User: The target is GrpB, a multifunctional nucleotidyltransferase/acetyltransferase from Legionella geestiana, possibly just one domain: MSIPDFPMPIITPRLLIRPPEMHDVSSLNTAILDSWDSLHEFMEWAREKPDMAESERYVRESVLNWSAKKPDEPWLPLFVFDKLTGNFIGATGYHHYNWDVPCLECGYWLNQTYSGKGLMTEAINAITQYAFKQLCVKRIAITCSIDNVRSRKIPERLNYVLEGVLKANRLKPGSREVTDTLVFAKYSLDNLLSLSVTWNED

The starting nanobody, numbered sequentially along its chain, is: QVQLQESGGGLVQAGGSLRLSCKASGITDNIDEFTWYRQAPGKERELVALITRLGITKTVDSVKGRFTISRDNVQNTVYLEMNNLKPEDTAVYYCNARYFPFGLSYWGQGTQVTVSS

A model of the two together, with the target as the first chain:
């Protein structure tokens, strides 16, 4: 059991993907507030708008998690930027990982300002390639609420397999109506849409 | 927001047992993970045990077999059962609740555990 190396950044035709840095606090806070209506509707963590201090705490915890990279720590967040402008596009990352298999799960959210351009699909394609080629995983999973149509489309477009539906596994944020969780997974790069992705190999 | 309150700490002799509780209140739906951390004087805070929304648990090697994490969804409470306590277990124990994929978390104020030899 060893934690793999994570050479960064990850580069696509339009995106730069990297760990959070302390200078990202303002960009993160602005992106969350710009996207609030969508985030509040679908994301369990988006119950109250963050002030700047909360965004700073999140970024500081993220930086610490990346520097420690302990096998027991629960998540490794990544920020997604427009490669040319530096604009904050959204966030992704790895969680629920088991380095003995190895396997992991990823999640994501998009800055609403940049919706409709295939940018998160491009980011998750890159994250998928990175997981298989660099982290050597046997499995990457995405879970999402059955009700979150935009989020579902990403693993569907990337030809993840719908492994199952966890019935009555979730409450809708806000209304607390009982709903279901979809489980998508890939086990290899077969049928992944073509995308040029690079990163600094050690 | 989630608010967390730890209790159950105290002074205990080596070989003894304690049960820590973490009561969650506020908006507690769909919390992905509860985690117990501890911090001894002059040391960094370290993960001790976690439990996921599906009930999957993980315990670090240094306390494996001695500590057990569990949750009671009716009382919105997470427990840490600590057995065969050692002086090196002396620390302030913190409860943490976390949502993924963003990773936003909430912390309790901590409860002191002191294990005398």
């Amino acid at each position: 059991m060893s934690i793999p190396d994570f050479p960064m950044p990850i580069i696509t035709p339009r995106l730069l993907i990297r760990p959070p840095e302390m200078h990202d606090v303002s960009s993160l806070n602005t992106a969350i507030l710009d996207s609030w209506d969508s985030l509040h509707e679908f994301m369990e963590w988006a119950r109250e708008k963050p002030d700047m201090a909360e965004s700073e705490r999140y970024v500081r915890e993220s930086v610490l998690n990346w520097s420690a990279k302990k096998p027991d720590e629960p998540w490794l967040p990544l920020f997604v930027f427009d490669k040319l402008t530096g604009n904050f596009i959204g966030a992704t990352g790895y969680h629920h990982y088991n380095w003995d298999v190895p396997c992991l799960e990823c999640g994501y959210w998009l800055n609403q300002t940049y919706s409709g351009k295939g940018l998160m699909t491009e980011a998750i394609n890159a994250i998928t390639q990175y997981a298989f080629k660099q982290l050597c995983v046997k499995r990457i999973a995405i879970t999402c609420s059955i009700d979150n149509v935009r989020s579902r489309k990403i693993p569907e477009r990337l030809n993840y397999v719908l492994e199952g539906v966890l019935k009555a596994n979730r409450l809708k944020p806000g209304s607390r109506e009982v709903t279901d969780t979809l489980v998508f997974a890939k086990y290899s790069l077969d049928n992944l849409l073509s995308l040029s992705v690079t990163w600094n190999e050690d | 927001q989630v608010q967390l309150q730890e209790s159950g700490g105290g002074l205990v002799q080596a070989g003894g047992s304690l049960r820590l509780s973490c009561k969650a209140s506020g908006i507690t739906d769909n919390i992905d993970e509860f985690t117990w951390y501890r911090q001894a004087p002059g040391k960094e805070r370290e993960l001790v045990a976690l439990i996921t929304r599906l009930g999957i648990t993980k315990t670090v090697d240094s306390v494996k077999g001695r500590f057990t994490i569990s949750r009671d969804n009716v009382q919105n409470t997470v427990y840490l059962e600590m057995n065969n306590l050692k002086p090196e277990d002396t620390a302030v124990y913190y409860c943490n609740a976390r949502y993924f994929p963003f990773g936003l978390s909430y912390w309790g104020q901590g409860t002191q555990v002191t294990v005398s030899s």

Where do they meet?

Expert: The nanobody's CDR3 lies against the target's W45, Y58, W75, H95 and H96, while CDR1 reaches the target's E44, L171 and R176. All structures and outcomes here are computed predictions, untested by experiment. Each trial mutates the template, meaning the best design so far.

User: Does R98L impair binding?

Expert: Yes, predicted binding is impaired. The binder's R98, in CDR3, rests against the target's W75. With leucine, no reliable pose emerges, so contacts cannot explain the loss.

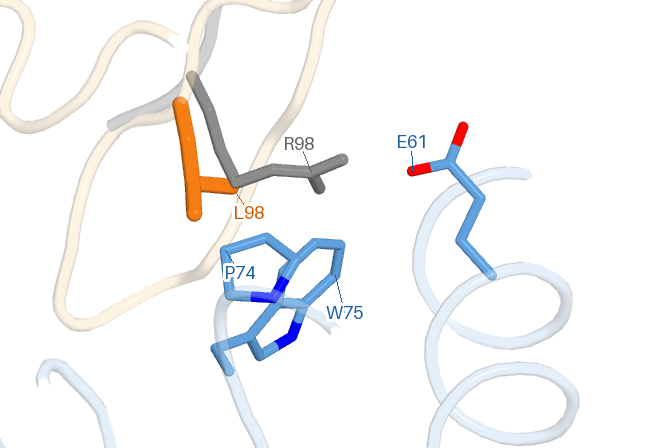
R98L near the target's E61, P74 and W75, with the old side chain gray, the new orange and target residues blue. Only one of the repeated predictions is pictured each time, with dashes for its possible hydrogen bonds; a bond that most other predictions lack is treated as absent in the text.

User: Will R98V let the binder engage more strongly?

Expert: No, about as strongly in the prediction, so the template stays. Valine only grazes the target's W75. Arginine therefore seems dispensable, though why valine is tolerated and leucine is not remains unclear.

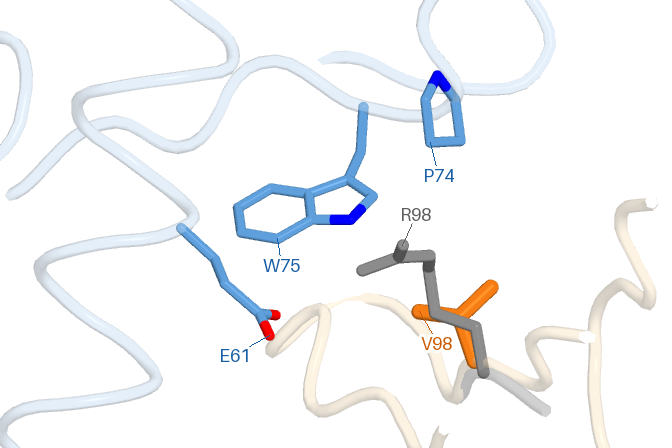
R98V beside the target's E61, P74 and W75.

User: If built, would K58R beat the template?

Expert: Probably not; they are predicted to be even. This CDR2 position trades a salt bridge with the target's D72 for a hydrogen bond to the target's Y97 backbone, perhaps a fair exchange.

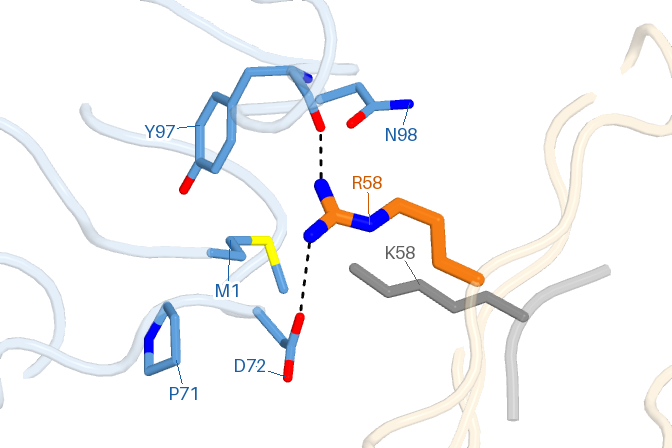
K58R with the target's D72 and Y97.

User: Would D29E outcompete the template?

Expert: Plausibly not; the modelled designs look evenly matched. The longer CDR1 acid stops packing against the target's L171 but keeps the salt bridge to its R176, so either acid seems to serve.

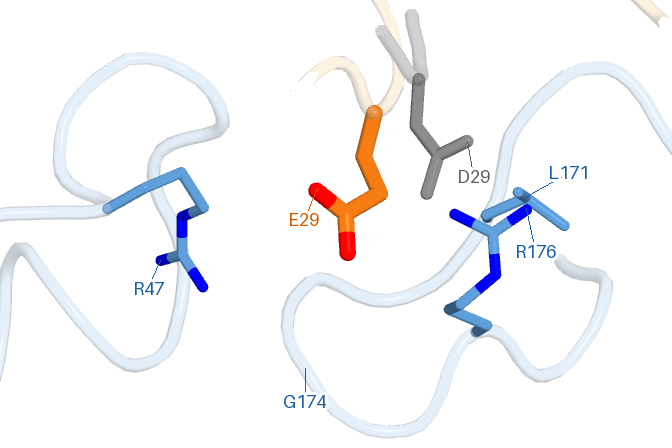
D29E near the target's L171 and R176.

User: How would you describe the impact of L50D on binding?

Expert: Negligible, by prediction. Neither leucine nor aspartate at this CDR2 position makes steady contact with the target, which may explain the indifference.

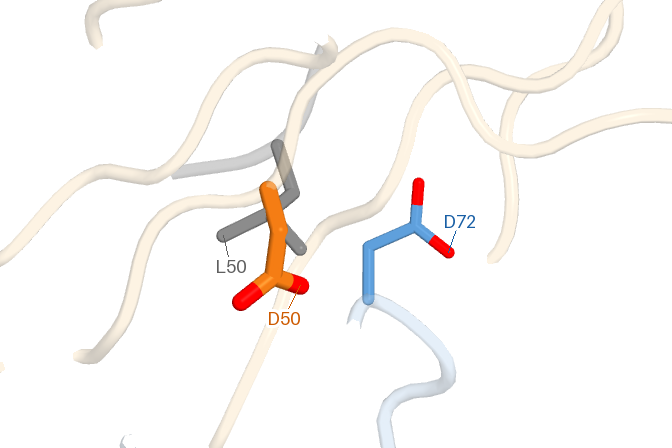
L50D and the target's D72.

User: Does N30G impair binding?

Expert: No, it improves predicted binding and becomes the template. The CDR1 asparagine lies against the target's E44, R170 and L171, hydrogen-bonding to the L171 backbone, whereas glycine merely brushes E44. Meanwhile, the binder's R53 gains a salt bridge with the target's E44. Removing the side chain may let the loops settle more favorably.

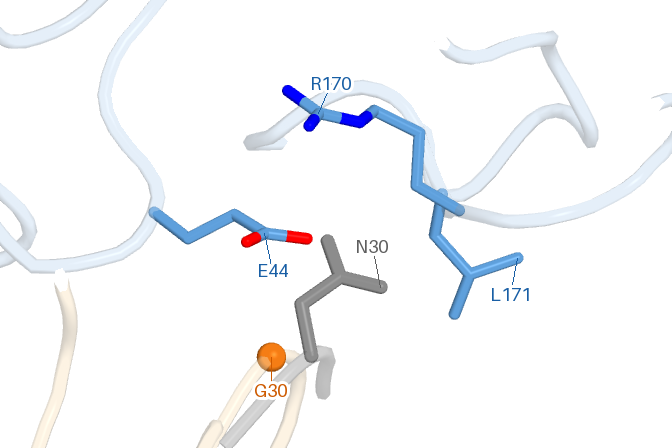
N30G beside the target's E44, R170 and L171.

User: Will F34M let the binder engage more strongly?

Expert: No, the computed strength is about the same, and the mutation is dropped. Neither side chain at this CDR1 position steadily touches the target.

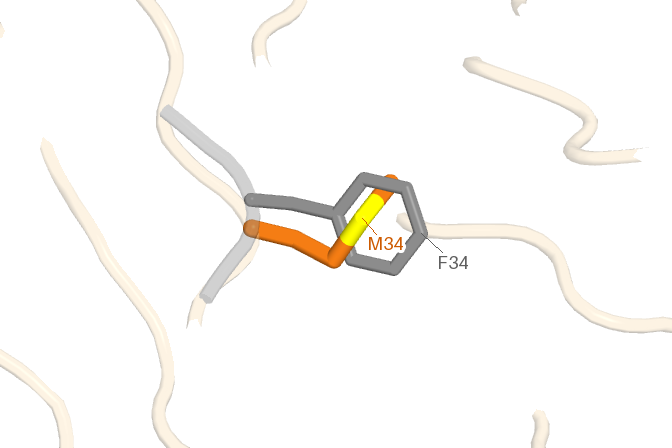
F34M, with no target residue close enough to draw.

User: If built, would R53K+F100E+P101V+G103Y beat the template?

Expert: Probably not; it is predicted to fall far short, with no dependable pose. In the template, the binder's R53 pairs with the target's E44, and its F100 and P101 sit against the target's P74, W75, H95, H96 and G107. Putting a charge among those rings could be costly, but no single mutation can be blamed.

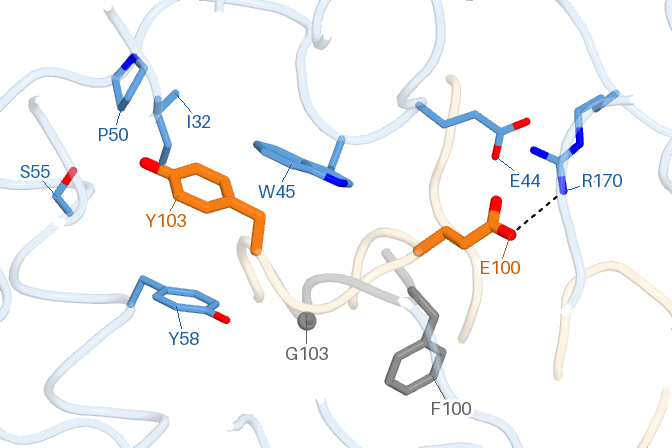
F100E and G103Y, with target residues including I32, W45 and Y58.

User: Would F102G outcompete the template?

Expert: No, it is expected to lose. The binder's F102, in CDR3, nestles among the target's L28, I32, W45, Y58 and W109. Glycine hardly reaches them, presumably leaving this hydrophobic patch uncovered.

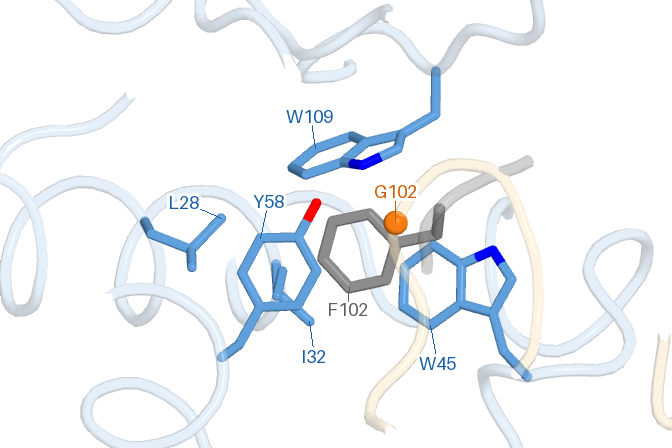
F102G among the target's L28, I32, W45, Y58 and W109.

User: What is the impact of I27L+F100V+F102L+G103W?

Expert: Negative, according to the prediction. The binder's W103 covers the target's I32, W45 and Y58, while L102 moves toward the target's A91, T92 and Y108. Of the target residues that F100 packs against, V100 keeps only H95, and binder position 27 slides from the target's R47 to E48. The new tryptophan may not repay the lost aromatic packing.

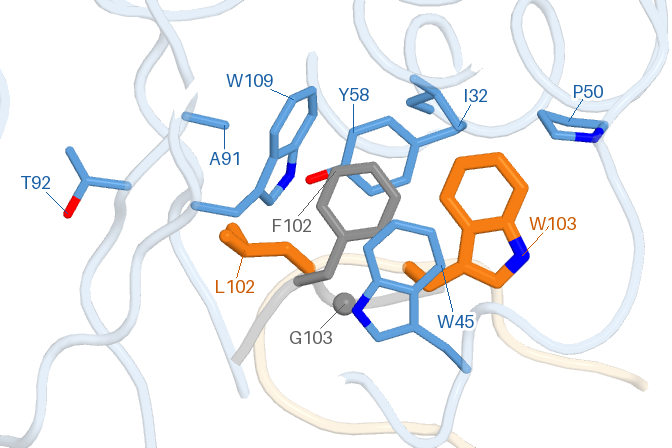
F102L and G103W near the target's I32, W45, Y58 and W109.

User: Does T52P+F102G+L104F+Y106F impair binding?

Expert: No, predicted binding improves, and all four mutations enter the template. The binder's F104 spans the target's I32, W45 and Y58, where leucine packs only against W45. Binder G102 keeps a backbone hydrogen bond to the target's Y58, while P52 and F106 make little or no contact. The binder's P101 gains the target's M43 and a backbone hydrogen bond to W45, and its D32 bonds to the target's H96, although the R53 salt bridge disappears.

Since F102G alone fares worse, F104 plausibly takes over the hydrophobic role, but no variant isolates it.

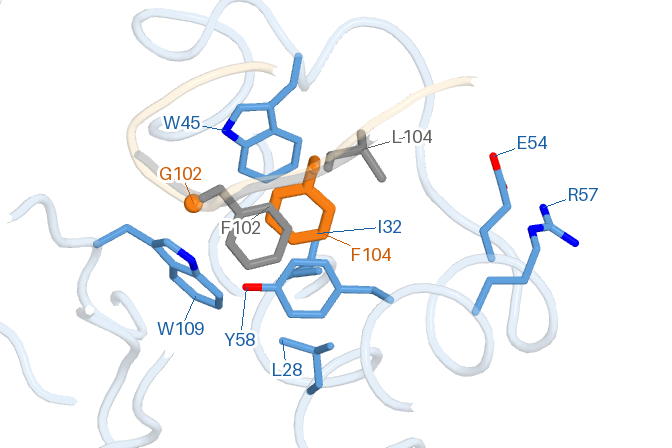
F102G and L104F beside the target's I32, W45 and Y58.

User: Will G102V let the binder engage more strongly?

Expert: No, less strongly in the prediction. Valine adds packing against the target's W45, Y58 and W109, but the binder's D32 loses its bond to the target's H96, and its P101 leaves the target's M43. With F104 in place, a side chain here may crowd the loop.

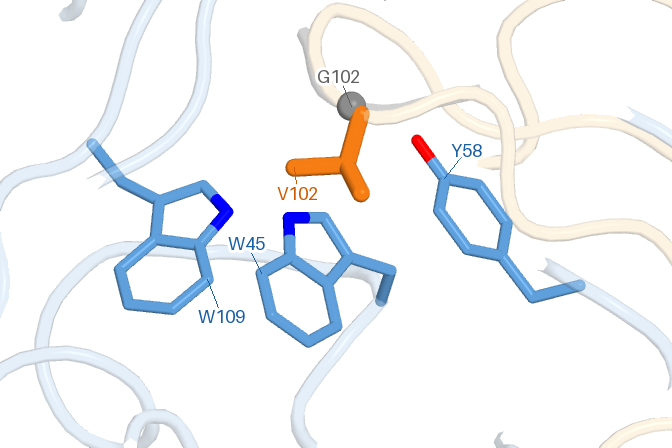
G102V with the target's W45, Y58 and W109.

User: If built, would E33S beat the template?

Expert: Most likely, yes; it is predicted to bind better and becomes the template. The CDR1 glutamate only skims the target's P74 and H96, and serine makes no steady contact. Shedding an unpaired charge near the interface might help, but the contacts offer no clear explanation.

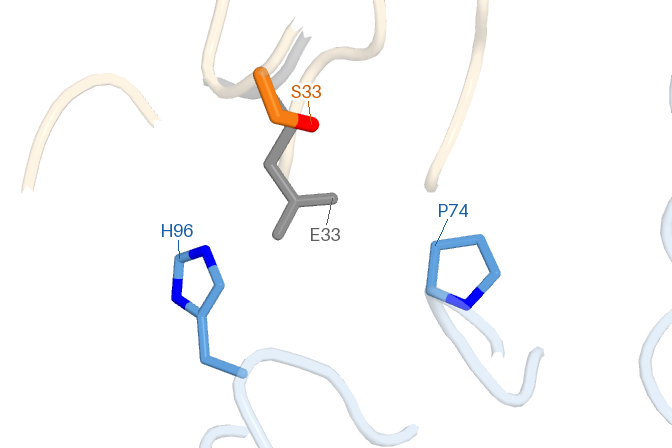
E33S near the target's P74 and H96.

User: Would D29G+G30L+G102L+F106W outcompete the template?

Expert: No, it is expected to lose heavily, and the pose shifts. Binder position 29 gives up its salt bridge with the target's R176, and L30 makes only glancing contact. The binder's L102 and W106 both press on the target's W45, while its D32 loses the bond to the target's H96. Lost polar anchors and added bulk could both contribute.

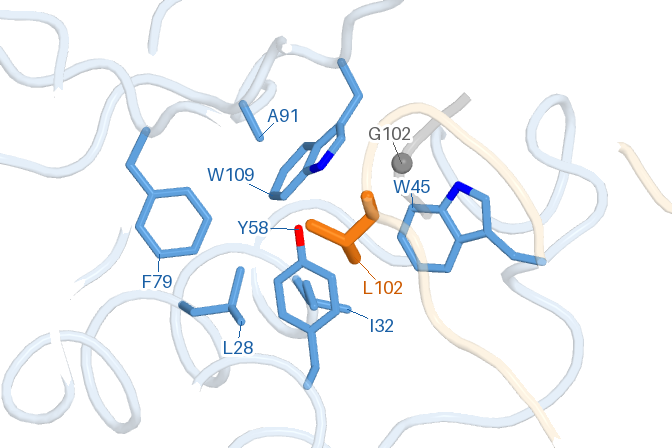
G102L among target residues including W45, Y58 and W109.

User: What is the impact of K58R+Y99F+G103F+F104P?

Expert: Strongly negative in the prediction, again with a shifted pose. The binder's R58 forms a salt bridge with the target's D72, but F99 loses the tyrosine's contact with the target's E44. Binder P104 abandons the target's I32 and W45, while F103 settles on the target's W45 and P50. K58R is neutral alone in an earlier template, so the CDR3 mutations are the likelier cause.

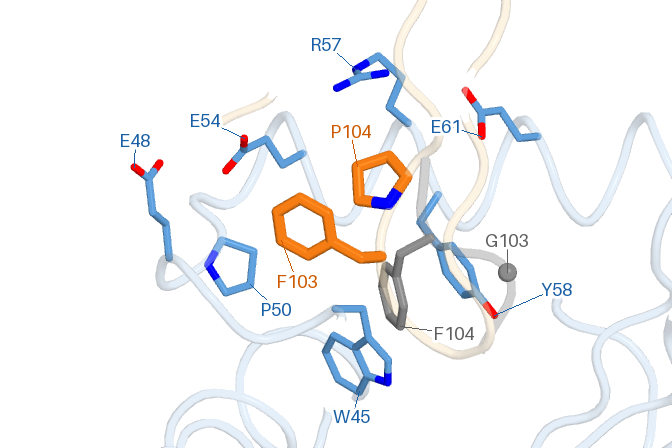
G103F and F104P near the target's W45, P50, R57 and Y58.

User: Does D32S+T59F+Y99E+P101I impair binding?

Expert: Yes, predicted binding is severely impaired, and no credible pose forms. The mutations replace binder residues that meet the target's H96 (D32), E44 and W45 (Y99), and M43, W45 and G107 (P101); T59 has no steady contact. A glutamate at 99 might repel the target's E44, though the effects cannot be separated.

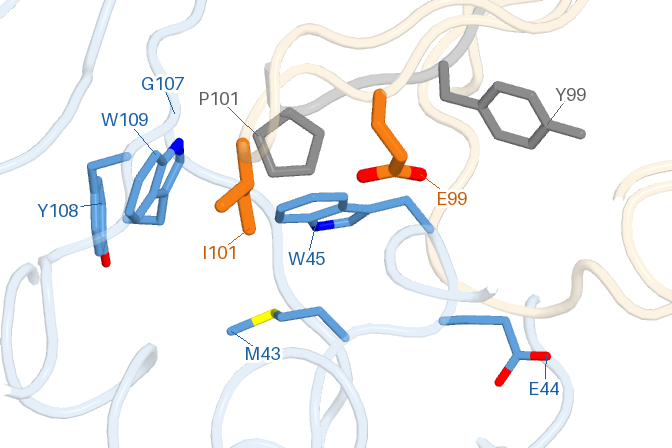
Y99E and P101I beside the target's M43, E44, W45 and G107.

User: Which design is best overall?

Expert: The one carrying N30G+E33S+T52P+F102G+L104F+Y106F, which has a confidently modelled interface and is predicted to bind far better than the start: QVQLQESGGGLVQAGGSLRLSCKASGITDGIDSFTWYRQAPGKERELVALIPRLGITKTVDSVKGRFTISRDNVQNTVYLEMNNLKPEDTAVYYCNARYFPGGFSFWGQGTQVTVSS

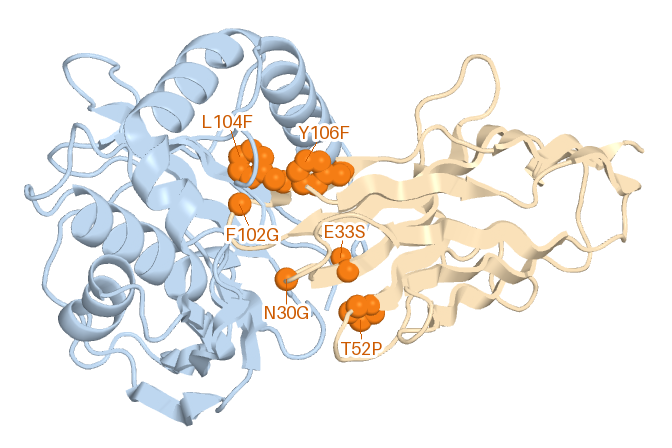
The final complex, with the target pale blue, the binder pale orange and mutated side chains as orange spheres.

User: What does this target want from a binder?

Expert: The predictions favor an aromatic CDR3. The target's I32, W45 and Y58 suit a phenylalanine, supplied from binder position 102 or, in the best design, from 104 with glycine at 102. The binder's Y99 covers the target's E44 and W45, its F100 meets W75, H95 and H96, and its P101 fits against M43 and G107.

In CDR1, they favor an acid at 29 facing the target's R176, an aspartate at 32 for the target's H96, and small residues at 30 and 33.

They disfavor leucine at binder position 98, removing F102 without a replacement, and enlarging G102 once F104 is present. Every combination that alters binder positions 99 to 101 also fares worse, though none is tested singly.